# Mutating a minibinder against a bacterial CaMKII association-domain protein

The binder covers a surface where a helix, neighbouring strands and exposed loops of the target meet, mixing nonpolar and charged side chains. The target is a bacterial protein containing a calcium/calmodulin-dependent protein kinase II (CaMKII) association domain, and the binder is a helical minibinder of 94 residues. All structures and binding effects described here are computed, not measured in a laboratory.

Target sequence: MRLQAACSIGAILLLTSCQAASFDPEDPEIIAAIDSVMQSVMAGAAAADVDQVLAAAEGEGELTFITGEVMLTGLETIRARFEDSYAPIQSQQQEVLEKRVRILSPEVAIVMAVAEGTYTDKAGWTSDPVGIGTTLVFVRENGQWRIRHAHQSIVR

Starting binder: NSSSKNGDPASYSLQEQAELLSEEEKEEIFEELMKEVPPEYHDFYREEWEEIKKNGIDFMDIIRMLAKLKDEHIAIFLKLFHARVDKKLKELKQ

The predicted pose of the binder on its target:
Amino acid sequence: MRLQAACSIGAILLLTSCQAASFDPEDPEIIAAIDSVMQSVMAGAAAADVDQVLAAAEGEGELTFITGEVMLTGLETIRARFEDSYAPIQSQQQEVLEKRVRILSPEVAIVMAVAEGTYTDKAGWTSDPVGIGTTLVFVRENGQWRIRHAHQSIVR
Amino acid sequence: NSSSKNGDPASYSLQEQAELLSEEEKEEIFEELMKEVPPEYHDFYREEWEEIKKNGIDFMDIIRMLAKLKDEHIAIFLKLFHARVDKKLKELKQ
């Protein structure tokens, strides 16, 4: 959507202002806001804290999540899955190998990340590292950047 | 596969570990848990476990059961679970 407000030739009122709809696809304020949300999500995951992981997914927009071969719809369904999945976990340790933020419009951005992770369960067992691929779709709603779709794949 | 990781429970995800165990082995873990849990929790934990057993015991059922336990009882279950996985892995190497 980098050119959604491109200049046009003509008398149509909606298209007479080339500057009105331009946006910076590398807007540092948007990147910083999204990075701040990502830091909080990662801290929540590290602490196995479901509320902190899902705080940015709250709000009126519908949430979808794909994990492995499963698609889940709705914040409460997804919360229940995280509560179940995090129940045996004491902590998680992730190393982000690559992350990119792509701003698609003033209200839509994608975060893509590749990481390695381990988890330590409540009995003190720590897993071998796994590869983690993550895609998040952020939508700005009421001045807040909200997660509205997440896709996670894990390579063991 | 001769990797040292194949015999170590830490080299398996919880899902993969659960898939190594039969439903009977999972039931035995639950019964061993109950021997270590104070009696005041027994009725509730047995009700939840019996409900899960009605449709077979898959990985998500184990996860859902763990979510019903107090943290200290989750830790006991996991210790028993890891011990059974280790035993199963040793049997598979024979």
């Amino acid at each position: 959507m980098r050119l959604q407000a491109a200049c046009s030739i003509g008398a149509i009122l909606l298209l007479t202002s080339c500057q009105a709809a331009s946006f910076d696809p590398e807007d540092p304020e948007i990147i910083a806001a999204i990075d701040s949300v990502m830091q909080s999500v990662m801290a929540g995951a590290a602490a196995a804290d479901v509320d902190q992981v899902l705080a940015a997914a709250e709000g009126e927009g519908e949430l979808t999540f794909i994990t492995g071969e499963v698609m889940l719809t709705g914040l409460e369904t997804i919360r229940a899955r995280f509560e179940d999945s995090y129940a045996p976990i004491q902590s998680q340790q992730q190393e982000v190998l690559e992350k990119r933020v792509r701003i698609l419009s003033p209200e839509v951005a994608i975060v893509m990340a590749v990481a390695e992770g381990t988890y330590t369960d409540k009995a003190g067992w720590t897993s071998d590292p796994v590869g983690i691929g993550t895609t998040l779709v952020f939508v700005r709603e009421n001045g807040q950047w909200r997660i509205r779709h997440a896709h996670q794949s894990i390579v063991r | 596969n001769s990797s040292s990781k194949n015999g170590d429970p830490a080299s398996y995800s919880l899902q993969e570990q659960a898939e190594l165990l039969s439903e009977e082995e999972k039931e035995e873990i639950f019964e061993e848990l109950m021997k270590e849990v104070p009696p005041e929790y027994h009725d509730f934990y047995r009700e939840e476990w019996e409900e899960i057993k009605k449709n077979g015991i898959d990985f998500m059922d184990i996860i859902r059961m763990l979510a019903k336990l107090k943290d200290e009882h989750i830790a006991i279950f996991l210790k028993l679970f890891h011990a059974r996985v280790d035993k199963k892995l040793k049997e598979l190497k024979q």

Each round mutates the template, the best binder so far, and is compared with it.

## Round 1: L14I

Binder Leu14, in helix 1, packs against target Pro88 and makes a backbone hydrogen bond to target Tyr119. Computed binding for L14I is about level with the template, which is retained. Isoleucine packs against both residues without the hydrogen bond, while binder Ala67 and Ile74 gain packing on target Asp84 and Pro88, respectively. These changes may offset one another.

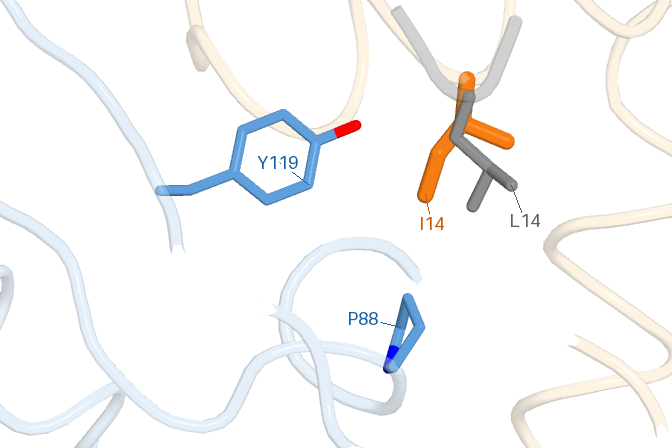
L14I beside target Pro88 and Tyr119, with the old side chain gray, the new one orange and target residues blue. In every panel, a dashed line is a polar contact in that particular model; the discussion ignores those that don't recur across predictions.

## Round 2: E27D, R84K, D86E and K93S

Binder Glu27 lies in helix 2, and Arg84, Asp86 and Lys93 in helix 5; none steadily touches the target. The model suggests that these mutations together tighten binding, and the variant becomes the template. The replacements also lack steady contacts, so the gain is unexplained and cannot be assigned to any one of them.

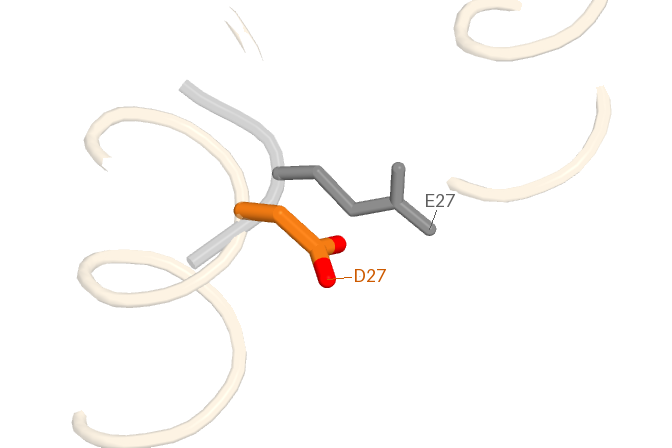
E27D, with no target residue close enough to draw.

## Round 3: A10G, L14V, I63T and A75E

The binder's loop residue Ala10 hydrogen-bonds through its backbone to target Asp128 and Arg156. Leu14 packs on target Pro88 and Tyr119, Ile63 (helix 4) on Asp84 and Pro88, and Ala75 (helix 5) on Lys122. Predicted binding decreases, and the set is dropped.

Binder Gly10 loses target Arg156, Val14 loses Tyr119, Thr63 loses Pro88, and Glu75 only grazes Lys122 and Ala123. Reduced packing may outweigh new hydrogen bonds from binder Ser11 and Tyr12, though no single mutation can be blamed.

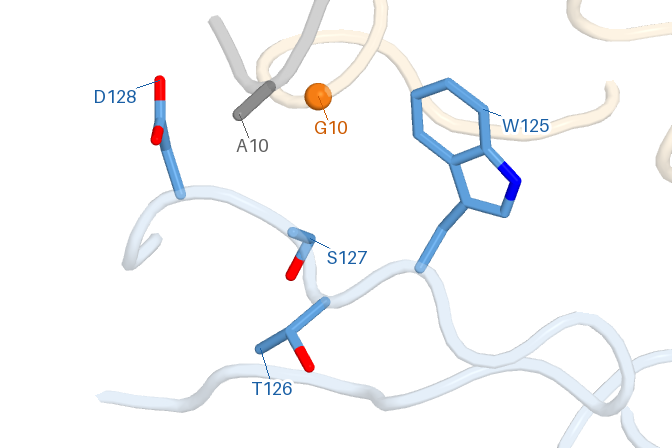
A10G beside target Trp125, Thr126, Ser127 and Asp128.

## Round 4: H82F

Binder His82, in helix 5, hydrogen-bonds to target Asp121 and packs on Trp125. Introducing H82F produces a large predicted loss of binding, and the template stands. The model cannot place this variant with confidence. Phenylalanine remains aromatic but lacks the ring nitrogens, which suggests that the hydrogen bond matters.

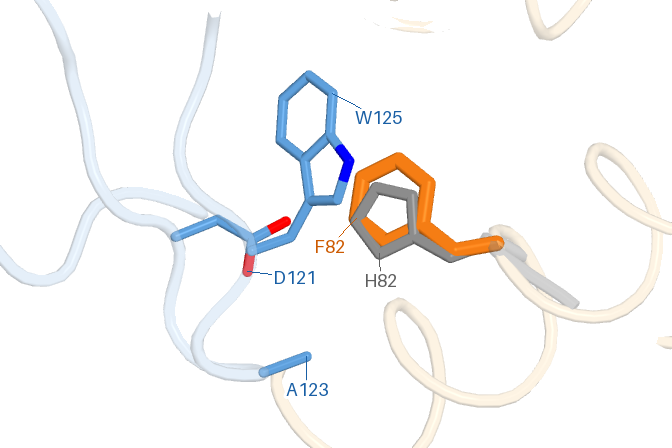
H82F laid onto the template's pose, near target Asp121, Ala123 and Trp125.

## Round 5: L14V

Binder Leu14 rests against target Pro88 and Tyr119. On its own, L14V seems to hurt predicted binding severely and is discarded. Valine only brushes Tyr119 and the binder shifts, with Ala10 losing its bond to target Asp128 and Ile63 its packing on Pro88. Valine is probably too short for this site, although the milder loss in round 3 shows that its cost depends on context.

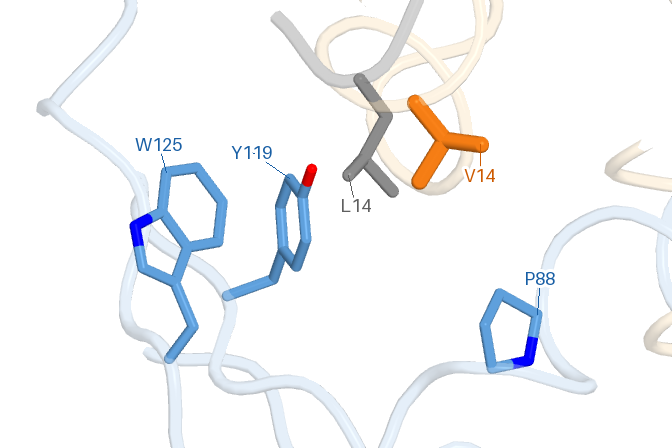
L14V beside target Pro88, Tyr119 and Trp125.

## Round 6: S11Q, S13A, L14P and Q17K

In the binder's opening loop, Ser11 makes a backbone hydrogen bond to target Arg156, and Ser13 grazes Tyr119 and Arg156. In helix 1, Leu14 packs on target Pro88 and Tyr119, and Gln17 on Trp125. Computed binding falls far below the template's, and the set is dropped. No reliable pose emerges. Proline, which lacks leucine's reach and a backbone amide hydrogen, is a plausible cause but is not tested alone.

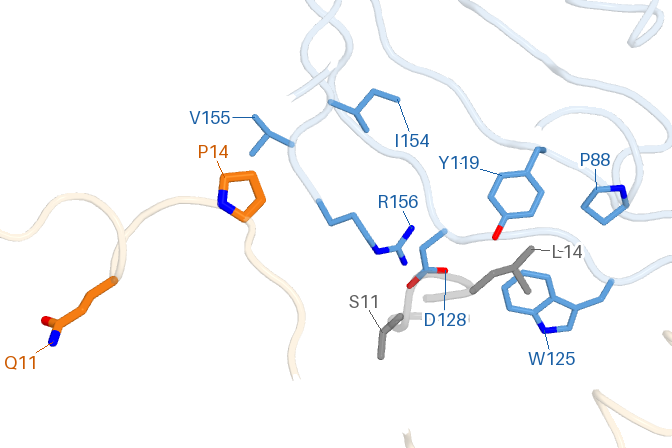
L14P and S11Q laid onto the template's pose, near target Pro88, Tyr119, Trp125, Asp128 and Arg156.

## Round 7: D71F

Binder Asp71, in helix 5, packs against target Lys122 and forms a salt bridge with it. The modelled complex indicates that D71F loosens binding, so aspartate stays. Phenylalanine packs on target Ala87 and Lys122, and binder Arg64 gains a salt bridge to target Asp84. Neither apparently replaces the lost charge pair.

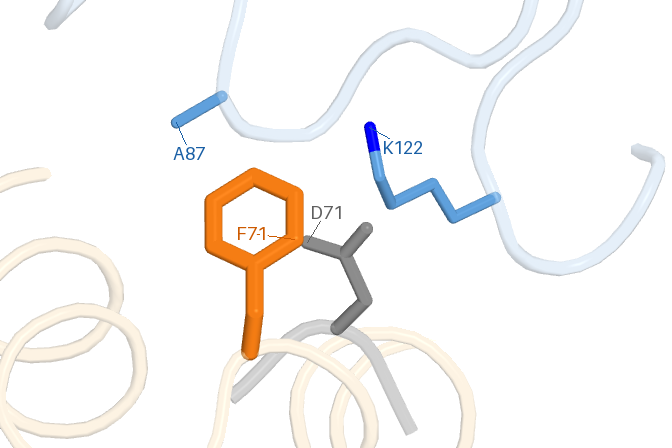
D71F beside target Ala87 and Lys122.

## Round 8: I52A

Binder Ile52, in helix 3, has no lasting contact with the target. Predicted binding increases with I52A, which enters the template. Alanine makes no steady contact either, so the interface offers no explanation.

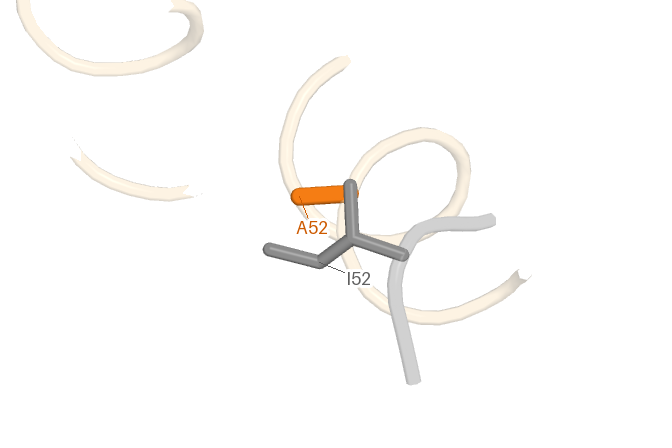
I52A, with no target residue within drawing range.

## Round 9: L78R

Binder Leu78, in helix 5, packs among target Pro88, Asp121 and Lys122. L78R brings a steep loss in predicted binding and is set aside. Its pose is uncertain, but a long, charged side chain probably fits poorly where a compact hydrophobic one sits, even with an aspartate nearby.

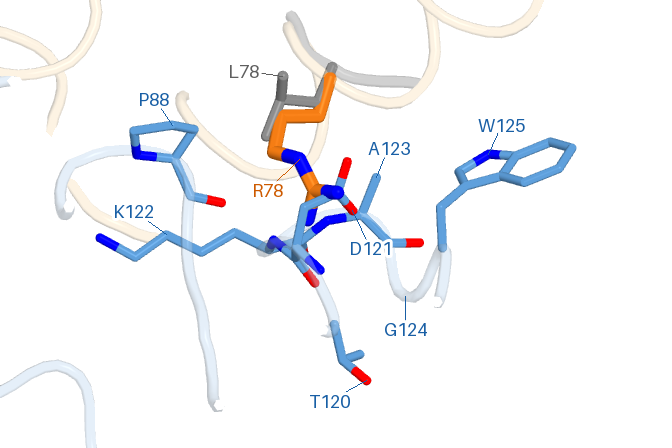
L78R laid onto the template's pose, near target Pro88 and the stretch from Thr120 to Trp125.

## Round 10: L78F

L78F replaces the same leucine, seated against target Pro88, Asp121 and Lys122. It appears to harm predicted binding greatly, and leucine stays. Phenylalanine retains only Pro88, while binder Leu14 loses its hydrogen bond to target Tyr119 and binder Lys79 its packing on target Ala123. Taken with round 9, this suggests that the site needs the right size and shape as well as hydrophobicity.

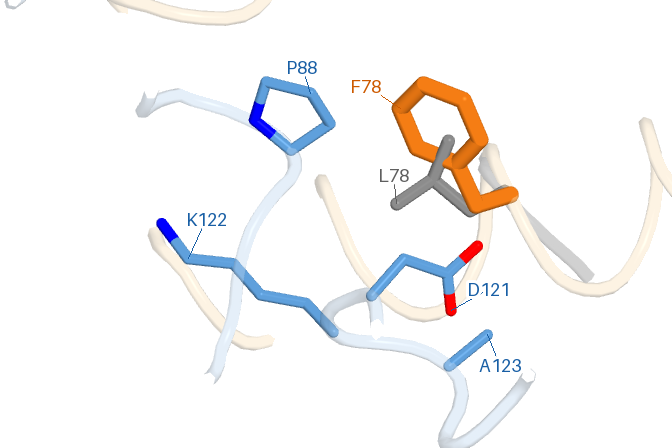
L78F beside target Pro88, Asp121, Lys122 and Ala123.

## Round 11: R64T

In the current template, binder Arg64 of helix 4 forms a salt bridge with target Asp84. R64T is computed to bind less well and is not kept. Threonine still hydrogen-bonds to Asp84, but a short neutral group is probably a weaker partner for the carboxylate.

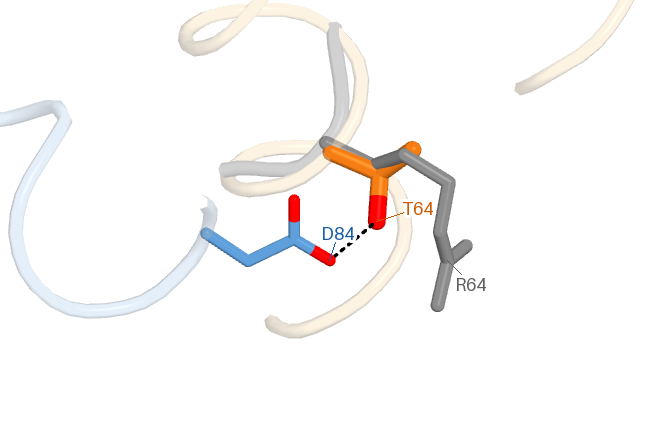
R64T beside target Asp84.

## Round 12: P9A

Binder Pro9, in the opening loop, makes only glancing contact with target Trp125 in this template. The model suggests that P9A strengthens binding, and it is carried forward. Alanine touches Trp125 just as lightly, so contacts do not explain the gain; removing proline's backbone constraint may help.

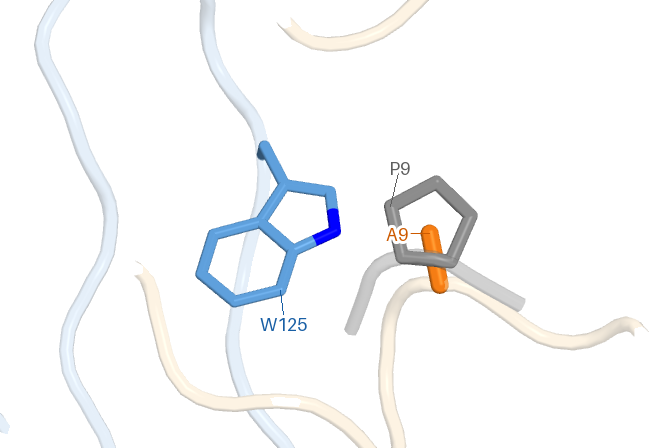
P9A beside target Trp125.

## Round 13: Q15E

Binder Gln15, in helix 1, makes no steady target contact. Q15E leaves predicted binding about unchanged and is not adopted. Glutamate likewise finds no partner. Binder Ala10 and Arg64 lose their bonds to target Asp128 and Asp84, respectively, without evident cost.

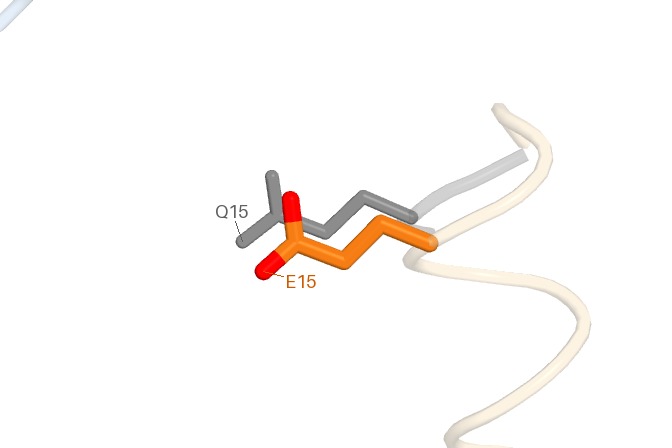
Q15E, with no target residue near enough to show.

## Round 14: A9L

Binder Ala9 lies just within reach of target Trp125. Introduced into the template, A9L produces a predicted gain in binding and is retained. Leucine packs against the tryptophan, probably because its longer nonpolar side chain covers ring surface that alanine leaves exposed.

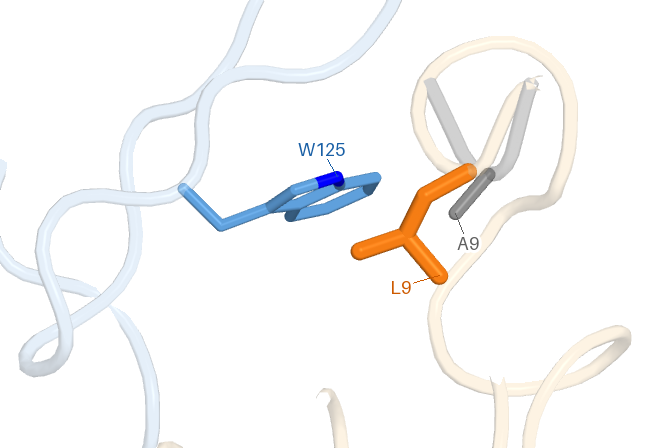
A9L beside target Trp125.

## Round 15: D71Q

Binder Asp71 still packs and pairs its charge with target Lys122. D71Q seems to damage predicted binding heavily, and the template stands. Glutamine scarcely touches the lysine, binder Glu16 loses its salt bridge to target Arg156, and helix 4 rearranges its contacts. Both neutral replacements thus point to a need for negative charge; phenylalanine may cost less because it preserves packing.

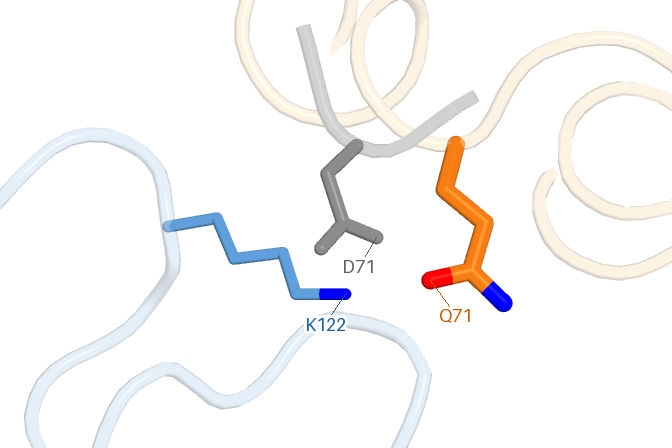
D71Q beside target Lys122.

## Round 16: I63M

Binder Ile63, in helix 4, packs against target Asp84 and Pro88. Computed binding for I63M is essentially flat, so isoleucine stays. Methionine keeps the same partners, suggesting that either hydrophobic shape suffices.

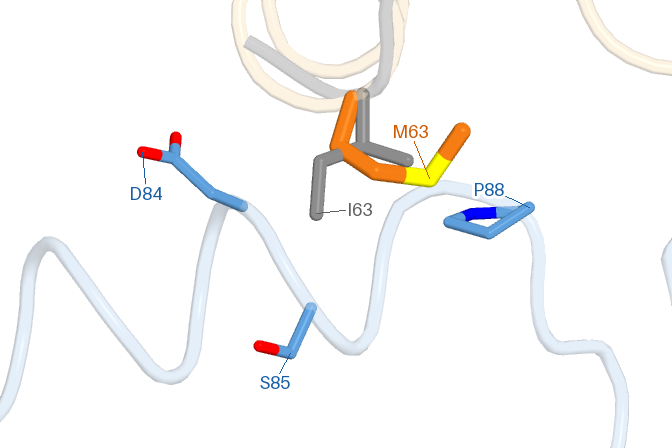
I63M beside target Asp84, Ser85 and Pro88.

## The resulting design

The best design is the template from round 14, carrying P9L, E27D, I52A, R84K, D86E and K93S. Its interface is modelled with confidence, and it is predicted to bind far better than the starting binder.

Final binder: NSSSKNGDLASYSLQEQAELLSEEEKDEIFEELMKEVPPEYHDFYREEWEEAKKNGIDFMDIIRMLAKLKDEHIAIFLKLFHAKVEKKLKELSQ

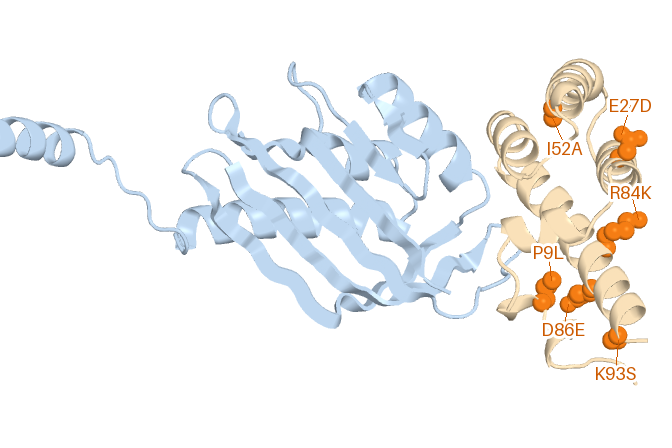
The final complex, with the target pale blue, the binder pale orange and side chains that differ from the start shown as orange spheres.

## What the target asks of a binder

The predictions favor closely fitted hydrophobic side chains around target Pro88, Tyr119 and Trp125. Binder position 78 prefers leucine, position 14 accepts leucine or isoleucine, and position 63 accepts isoleucine or methionine. At position 9, leucine against target Trp125 is the best option tried.

Around this core, they favor complementary polar groups: binder His82 for target Asp121, binder Asp71 for target Lys122, and binder Arg64 for target Asp84. The final model also pairs binder Glu16 with target Arg156 and the backbone of binder Ala10 with that of target Asp128, though neither is tested in isolation. Changes away from the interface can help for reasons the contacts do not reveal.

The predictions argue against shortening binder position 14, placing arginine or phenylalanine at 78, removing the hydrogen-bonding group at 82, and neutralising the charge at 64 or 71.